Engineer: The binder covers a surface of helices and adjoining loops on an AlpA family transcriptional regulator from Alcaligenaceae.

The target sequence is: MAHAAQHQAPAAAPKLVYRIGDVSHAVGLSKTEIYRRIKAGTFPKGTKISPQVSIWNPDEVRDWAKKQFVPSDVP

The starting antibody Fv is: VH: QVQLVQSGAEVKKPGASVKVSCKASGYTIAQYVTNWMRQAPGQGLEWMGWILSSLELQTYADKFQGRVTFTLDTSISTAYMELSRLRSDDTAVYYCARGLALFTLYPAYWGQGTLVTVSS VL: DVVMTQSPLSLPVTLGQPASISCRSSQSLLSKDGKNALHWYLQKPGQSPQLLIYLASNRASGVPDRFSGSGSGTDFTLKISRVEAEDVGVYYCMQNIQSPFTFGQGTKLEIK

Modelled complex:
């Protein structure tokens, strides 16, 4: 939270980036399943900021999730 | 296992608002789609919209846009539907329902329904 | 909006006999991933609706195999091979190919 005084509406400011735990919560999949899908090319790999830490743009996670809807062409 | 328990019946006057609760058990409510439907007495089913809180996604049917709001309180595993500026033709049983699986938009597990009566 | 038209609207059936309910949509329900976004629900008297068939032809968990769904595109059918007393209620088809999601007007099945 960079500037708390800017927002009284939501409890916490929306995260600018997701870590693997945030991704797991957002899409309802285990970390293991997410990494399996990344290896298979079926989930966005995010950006490595160190050898053990990847980050994701929340929008790319959300866009991926929309394609998973059943049926997939309903927003 | 999966269970949705809704708040009790309400009687409202025209112009008021109503907030129906839907308490979920057996799953993480924020990670599944919650649909809201209603059914006027003796009539068919009408879809009102859905929410998927973990991804900050929701859709309201156009006819309710501006009058309906879906929210969740994940700390008590409860979804809410608030309908404002009530009129007599809003009298109906209101249902919440979870999708069948992750990323499933069509309802599968339904609450028991909440009768909302709007009369002067 | 996608209009969902059911027939018949009233369906009296002799116990043990087959029943068939038709659902037609005003536009195709076939998604680009090859799935028909058509689902069937039963609302027994005094109860919430329950999912019977999803994606046109898949039985939901706990639904007896005397229920079957078929069809594609705009024409769909729910069949009950041998009607039992517990099958009484109103049957709805529902589409979720586009917003708003819409239901058919319902078919009331009753034993005569």
């Amino acid at each position: 939270m960079a500037h708390a005084a800017q927002h009284q509406a939501p409890a916490a400011a929306p995260k600018l980036v997701y870590r693997i735990g945030d991704v797991s919560h957002a899409v309802g999949l285990s970390k293991t399943e997410i990494y399996r899908r990344i290896k298979a090319g079926t989930f966005p790999k995010g950006t490595k900021i160190s050898p053990q830490v990847s980050i994701w743009n929340p929008d790319e996670v959300r866009d991926w999730a929309k394609k998973q809807f059943v049926p997939s062409d309903v927003p | 296992q999966v269970q949705l328990v809704q708040s009790g019946a309400e009687v409202k006057k025209p112009g008021a608002s109503v907030k129906v609760s839907c308490k979920a058990s057996g799953y993480t409510i924020a990670q599944y789609v919650t649909n809201w439907m209603r059914q006027a007495p003796g009539q068919g089913l009408e879809w009102m919209g859905w929410i998927l809180s973990s991804l900050e996604l929701q859709t309201y049917a156009d006819k309710f846009q501006g009058r309906v709001t879906f929210t969740l309180d994940t700390s008590i595993s409860t979804a809410y539907m608030e309908l404002s500026r009530l009129r007599s033709d809003d009298t109906a049983v209101y249902y919440c329902a979870r999708g069948l699986a992750l990323f499933t938009l069509y309802p599968a597990y339904w609450g028991q329904g909440t009768l909302v009566t709007v009369s002067s | 909006d996608v209009v969902m038209t059911q027939s018949p609207l009233s369906l009296p059936v002799t116990l043990g006999q087959p029943a068939s309910i038709s659902c037609r949509s005003s536009q195709s329900l076939l998604s680009k991933d090859g799935k028909n976004a058509l689902h069937w629900y039963l609302q027994k008297p005094g109860q919430s609706p329950q999912l019977l068939i999803y994606l046109a032809s898949n039985r939901a968990s706990g639904v007896p195999d005397r229920f079957s769904g078929s069809g594609s595109g705009t024409d769909f059918t729910l069949k009950i091979s041998r009607v039992e007393a517990e099958d009484v209620g109103v049957y709805y088809c529902m589409q979720n190919i586009q917003s708003p999601f819409t239901f058919g007007q319902g078919t009331k099945l009753e034993i005569k």

Analyst: That surface spans His25 to Gly28 and Arg62 to Val74. Target residues have no prefix, while H: and L: mark the binder's heavy and light chains, each numbered sequentially. All structures and effects on binding here are computed, not measured.

Engineer: Is binding enhanced by L:Asp33→Lys?

Analyst: No, predicted binding is essentially unaltered. This CDR-L1 position trades a hydrogen bond to Ser72 for one to the Lys67 backbone, apparently an even exchange. The start remains the incumbent, the best design so far and the basis for each new mutant.

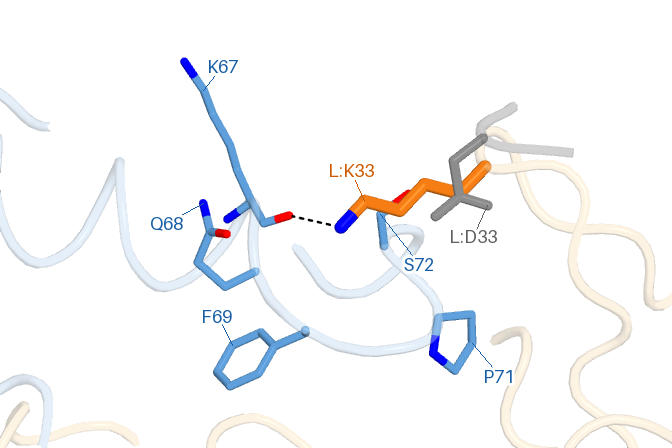
L:Asp33→Lys near Lys67 and Ser72, with the old side chain gray, the new one orange and target residues blue. Each close-up shows one of several predicted models, with close polar atoms joined by dashes; only those that persist from model to model count as bonds in the text.

Engineer: Does L:Asp33→Asn weaken the interaction?

Analyst: No, the modelled interaction is essentially unaffected. The binder shifts, and asparagine finds no lasting replacement for the Ser72 hydrogen bond, suggesting that bond contributes little. The incumbent stays.

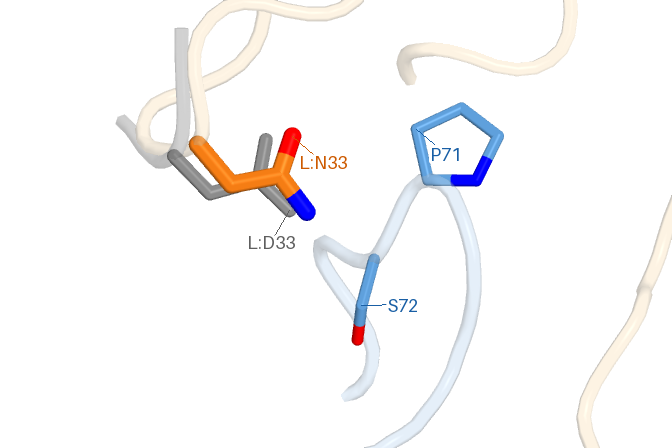
L:Asp33→Asn near Pro71 and Ser72.

Engineer: What does H:Phe103→Ser do to the strength of the complex?

Analyst: It is predicted to weaken it greatly. This CDR-H3 ring lies against Val27, Trp64, Ala65, Gln68 and Phe69, bridging both stretches of the site. The mutant cannot be placed reliably, but a small polar serine probably leaves that largely hydrophobic patch unfilled.

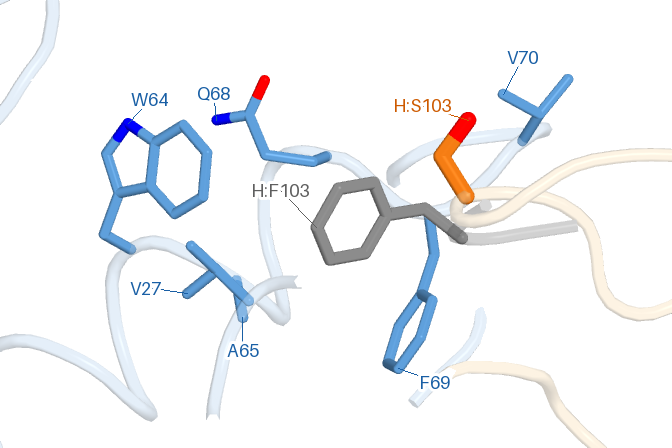
H:Phe103→Ser overlaid on the incumbent's pose, near Val27, Trp64 and Phe69.

Engineer: Does H:Leu57→Gln + L:Asp33→Tyr enhance binding?

Analyst: No, predicted binding is sharply diminished, with no dependable pose. In CDR-H2, H:Leu57 rests against Arg62, Lys66 and Phe69. Glutamine may be too polar there, or tyrosine too bulky where aspartate bonds to Ser72. Their effects cannot be separated.

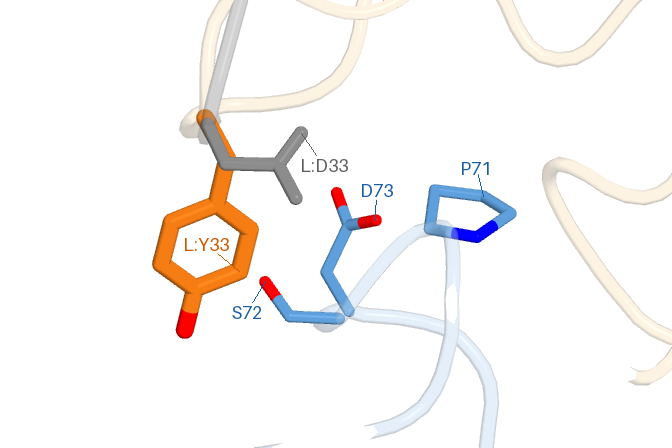
L:Asp33→Tyr overlaid on the incumbent's pose, near Pro71, Ser72 and Asp73.

Engineer: Does H:Leu55→His + H:Phe103→Trp weaken the interaction?

Analyst: Yes, severely in the prediction, and the binder's placement is uncertain. H:Leu55 normally covers Ala26 and Ala65, small nonpolar residues that may suit histidine poorly. Tryptophan could also overfill the phenylalanine's space beside Trp64.

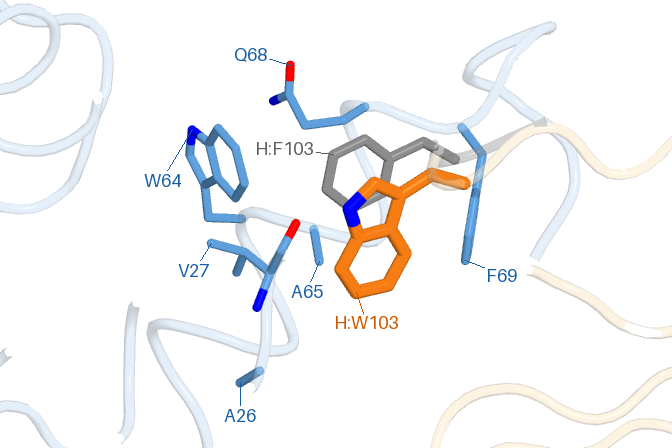
H:Phe103→Trp overlaid on the incumbent's pose, near Trp64, Ala65 and Phe69.

Engineer: What does H:Leu57→Met + L:Asp33→Lys do to the complex?

Analyst: It strengthens the modelled complex, and this mutant becomes the incumbent. Methionine keeps leucine's partners, Arg62, Lys66 and Phe69, while lysine bonds to the Lys67 backbone and leans on Ser72. Since the lysine alone is neutral, the gain seems to need methionine, by itself or in combination. Its flexible chain may fit that surface more closely.

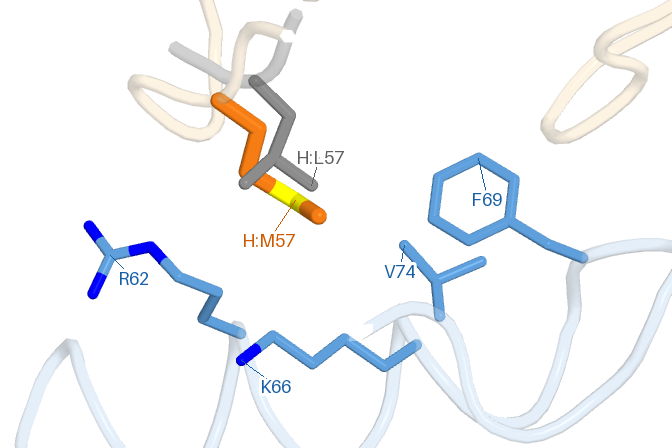
H:Leu57→Met near Arg62, Lys66 and Phe69.

Engineer: Is binding enhanced by H:Val33→Trp + H:Leu55→Tyr?

Analyst: No, computed binding falls steeply, and no trustworthy arrangement emerges. H:Val33 in CDR-H1 only grazes Phe69, and H:Leu55 sits against Ala26 and Ala65. A large aromatic ring could crowd either spot.

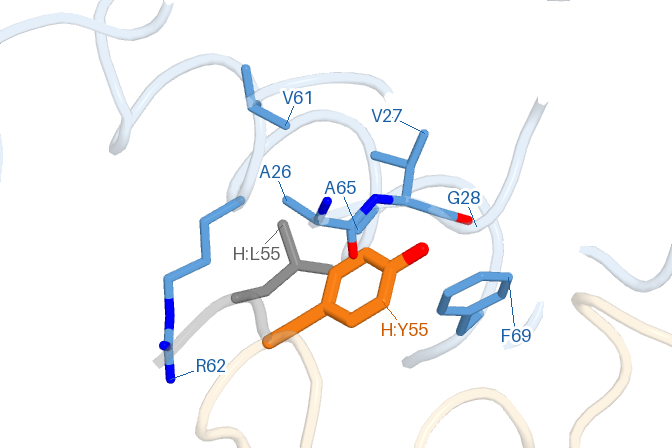
H:Leu55→Tyr near Ala26, Arg62 and Ala65.

Engineer: Does H:Gln31→Arg + H:Leu105→Tyr loosen the interaction?

Analyst: Yes, it is expected to be far weaker. H:Gln31 bonds to the His25 backbone and touches Gly28, while H:Leu105 meets Phe69. Larger side chains might disrupt either fit, though the mutant's structure is too uncertain to say which.

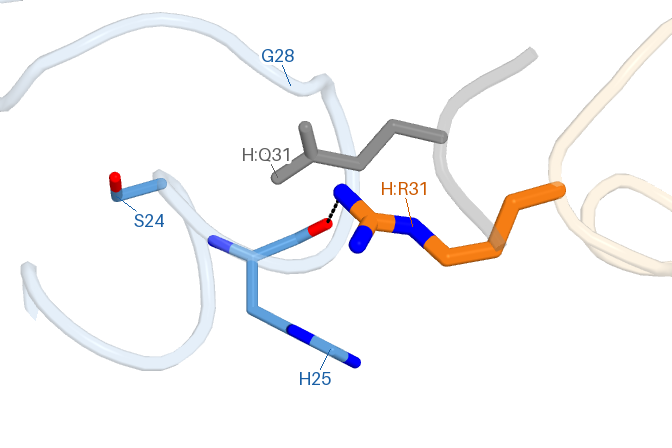
H:Gln31→Arg near Ser24, His25 and Gly28.

Engineer: How does L:Lys32→Phe affect the strength of the complex?

Analyst: Nothing notable is predicted. A salt bridge to Asp73 gives way to packing against Asp73 and Val74. The binder also shifts, bringing H:Trp50 against Ala5 and Phe69, and H:Leu55 against Arg62. The added packing may offset the lost charge pair, and the substitution is not kept.

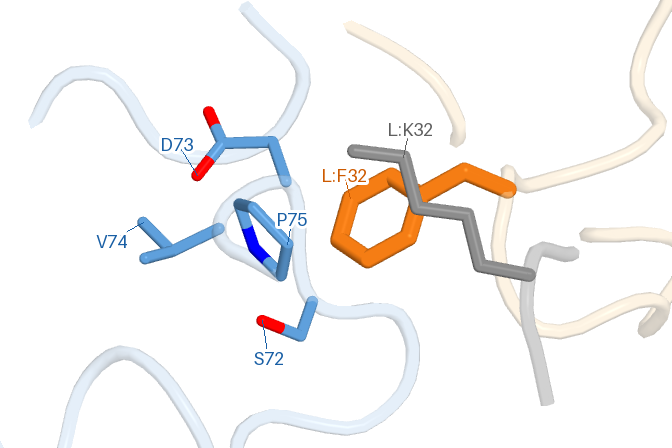
L:Lys32→Phe near Asp73 and Val74.

Engineer: Does H:Glu56→Ile + L:Asn96→Ile improve binding?

Analyst: No, computed binding is about the same, so the incumbent stands. H:Ile56 merely brushes Arg62, where glutamate forms a salt bridge. In CDR-L3, L:Ile96 replaces a hydrogen bond to the Val70 backbone with packing against Pro71. Either those polar contacts matter little or the packing compensates.

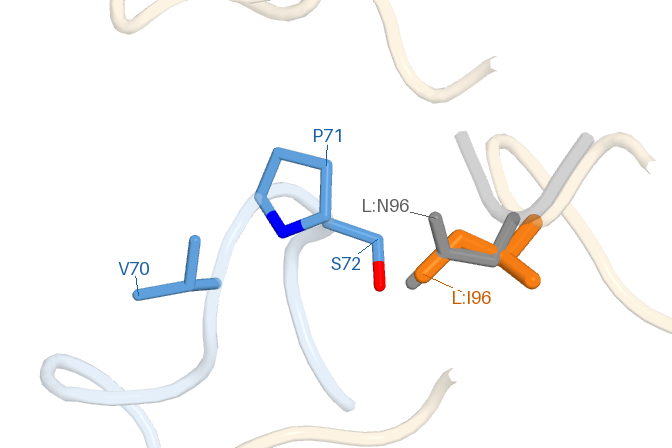
L:Asn96→Ile near Val70 and Pro71.

Engineer: Does L:Asn96→Ser weaken the interaction?

Analyst: Yes, it weakens the predicted interaction. Serine also exchanges the Val70 bond for contact with Pro71, while H:Leu105 gains a backbone hydrogen bond to Val70. The isoleucine mutant loses the same asparagine bond without a net cost, so serine may be too small to compensate, although that mutant's second substitution clouds the comparison.

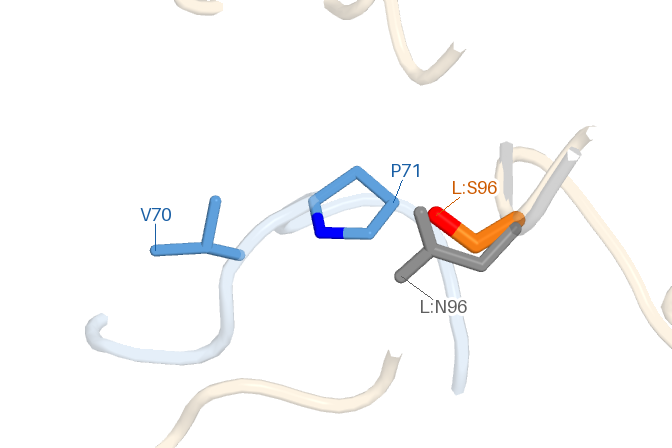
L:Asn96→Ser near Val70 and Pro71.

Engineer: What does H:Val33→Gln + H:Ser54→Val do to the complex?

Analyst: It greatly weakens the modelled complex, leaving no credible pose. H:Ser54 nestles against His25 and Ala26 and bonds to the Ala26 backbone. Valine adds a branch and lacks the hydroxyl, while glutamine puts a polar group near Phe69. Either could be responsible.

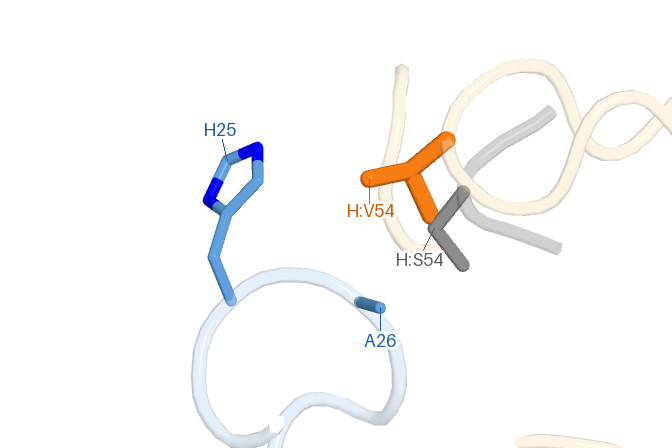
H:Ser54→Val near His25 and Ala26.

Engineer: Is binding enhanced by H:Phe103→Met + L:Ile97→Leu?

Analyst: No, predicted binding is much diminished. Of the ring's partners, methionine retains only Phe69. The binder moves, L:Leu97 loses isoleucine's contact with Pro71, and H:Leu55 leaves Ala65. Thinner hydrophobic packing is a plausible cause, with neither substitution isolated.

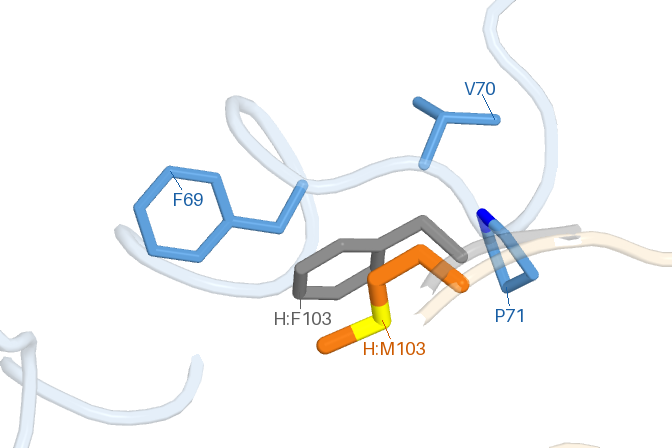
H:Phe103→Met near Phe69, Val70 and Pro71, with the incumbent overlaid on the mutant's pose.

Engineer: Does H:Val33→Lys + L:Lys32→Leu weaken the interaction?

Analyst: Yes, the computed loss is large, and the binding geometry is unresolved. Leucine cannot form the Asp73 salt bridge, but phenylalanine there manages without it. That casts suspicion, without proof, on placing a charged lysine beside Phe69.

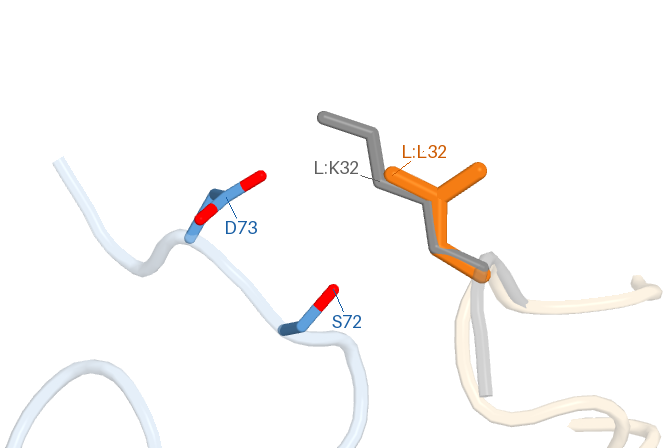
L:Lys32→Leu overlaid on the incumbent's pose, near Ser72 and Asp73.

Engineer: What happens to the complex with H:Val33→Ile + H:Ser54→Leu?

Analyst: It is predicted to be far weaker, with no reliable placement. Isoleucine adds a little bulk near Phe69, and leucine replaces the small hydrogen-bonding serine beside Ala26. Space may be tight at either position.

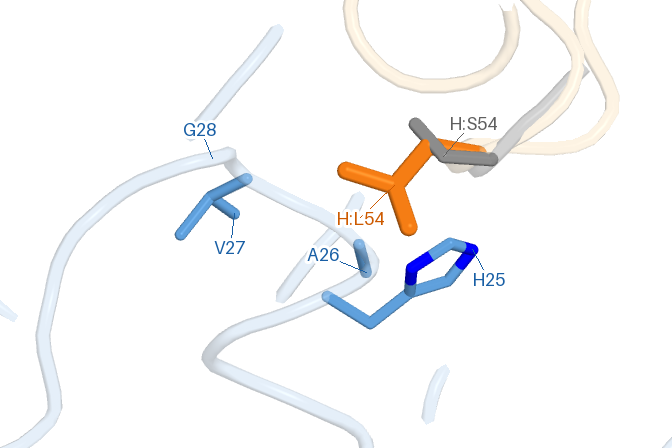
H:Ser54→Leu overlaid on the incumbent's pose, near His25 and Ala26.

Engineer: Is binding enhanced by H:Gly99→Ala?

Analyst: Yes, predicted binding is greatly enhanced, making this the incumbent. Neither residue holds a contact with the target, so direct packing does not explain it. Elsewhere, L:Lys33 gains a salt bridge to Asp73, L:Ser31 bonds to the Pro71 backbone and H:Leu55 packs against Arg62, while H:Leu52 leaves Phe69. Alanine restricts backbone motion and may steady CDR-H3 in a favorable shape.

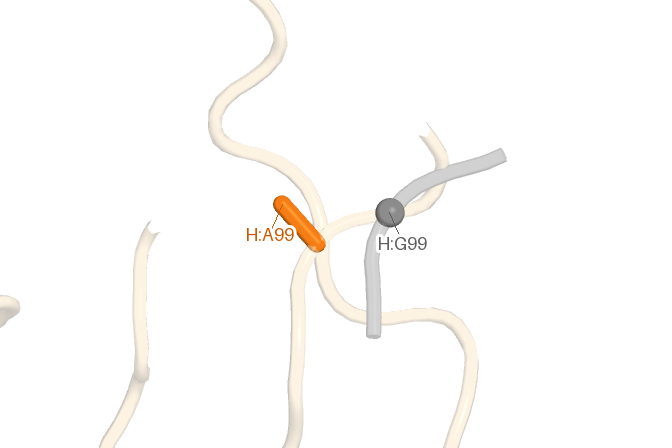
H:Gly99→Ala, with no target residue close enough to draw.

Engineer: Does H:Gln31→His + H:Phe103→Met weaken the interaction?

Analyst: Yes, by a wide predicted margin. Histidine preserves the His25 and Gly28 contacts. Methionine reaches Val27, Ala65, Gln68 and Phe69, but lacks the incumbent's Trp64 contact and backbone bond to Val70. Although H:Leu52 regains Phe69, H:Trp50 loses Val74, H:Tyr106 loses Pro71 and L:Lys33 loses its bond to the Phe69 backbone. The missing ring is the likelier cause, though it is not isolated.

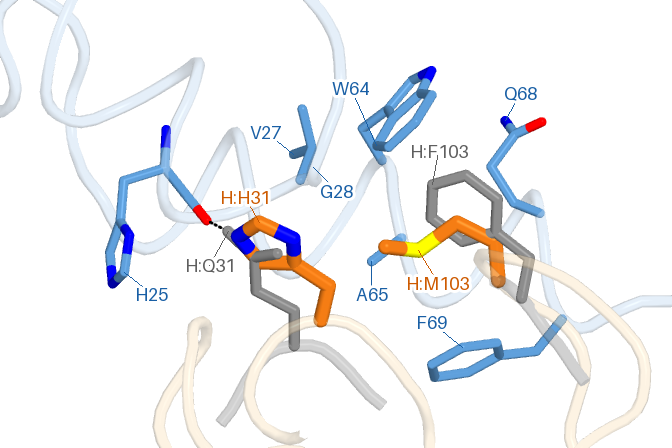
H:Gln31→His + H:Phe103→Met near His25, Gly28, Trp64 and Phe69.

Engineer: Which design is best overall?

Analyst: The one carrying H:Leu57→Met + H:Gly99→Ala + L:Asp33→Lys, which has a confidently modelled interface and is predicted to bind far better than the start.

Its sequence is: VH: QVQLVQSGAEVKKPGASVKVSCKASGYTIAQYVTNWMRQAPGQGLEWMGWILSSLEMQTYADKFQGRVTFTLDTSISTAYMELSRLRSDDTAVYYCARALALFTLYPAYWGQGTLVTVSS VL: DVVMTQSPLSLPVTLGQPASISCRSSQSLLSKKGKNALHWYLQKPGQSPQLLIYLASNRASGVPDRFSGSGSGTDFTLKISRVEAEDVGVYYCMQNIQSPFTFGQGTKLEIK

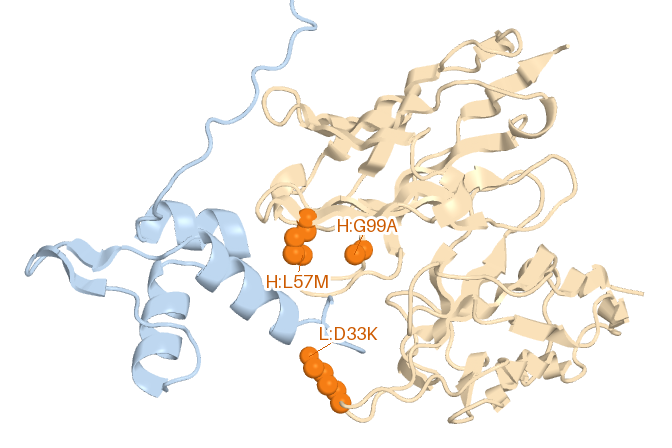
The final complex, with the target pale blue, the binder pale orange and side chains differing from the start as orange spheres.

Engineer: What does this target want from a binder?

Analyst: The predictions favor a closely fitted hydrophobic center: H:Phe103 against Trp64, Ala65 and Phe69, H:Leu55 over Ala26 and Ala65, and H:Met57 and H:Leu105 around Phe69. H:Ala99 appears to support it indirectly. At the edges, they favor polar side chains that meet the target's backbone, with H:Gln31 at His25, the small H:Ser54 at Ala26, and L:Ser31 and L:Lys33 along Lys67 to Pro71. The salt bridges from H:Glu56 and L:Lys32 look replaceable.

They argue against serine in place of L:Asn96 and against replacing H:Phe103. Mutants with bulkier or more polar residues at H:Val33, H:Ser54 or H:Leu55 also fare badly, though that evidence comes entirely from paired substitutions.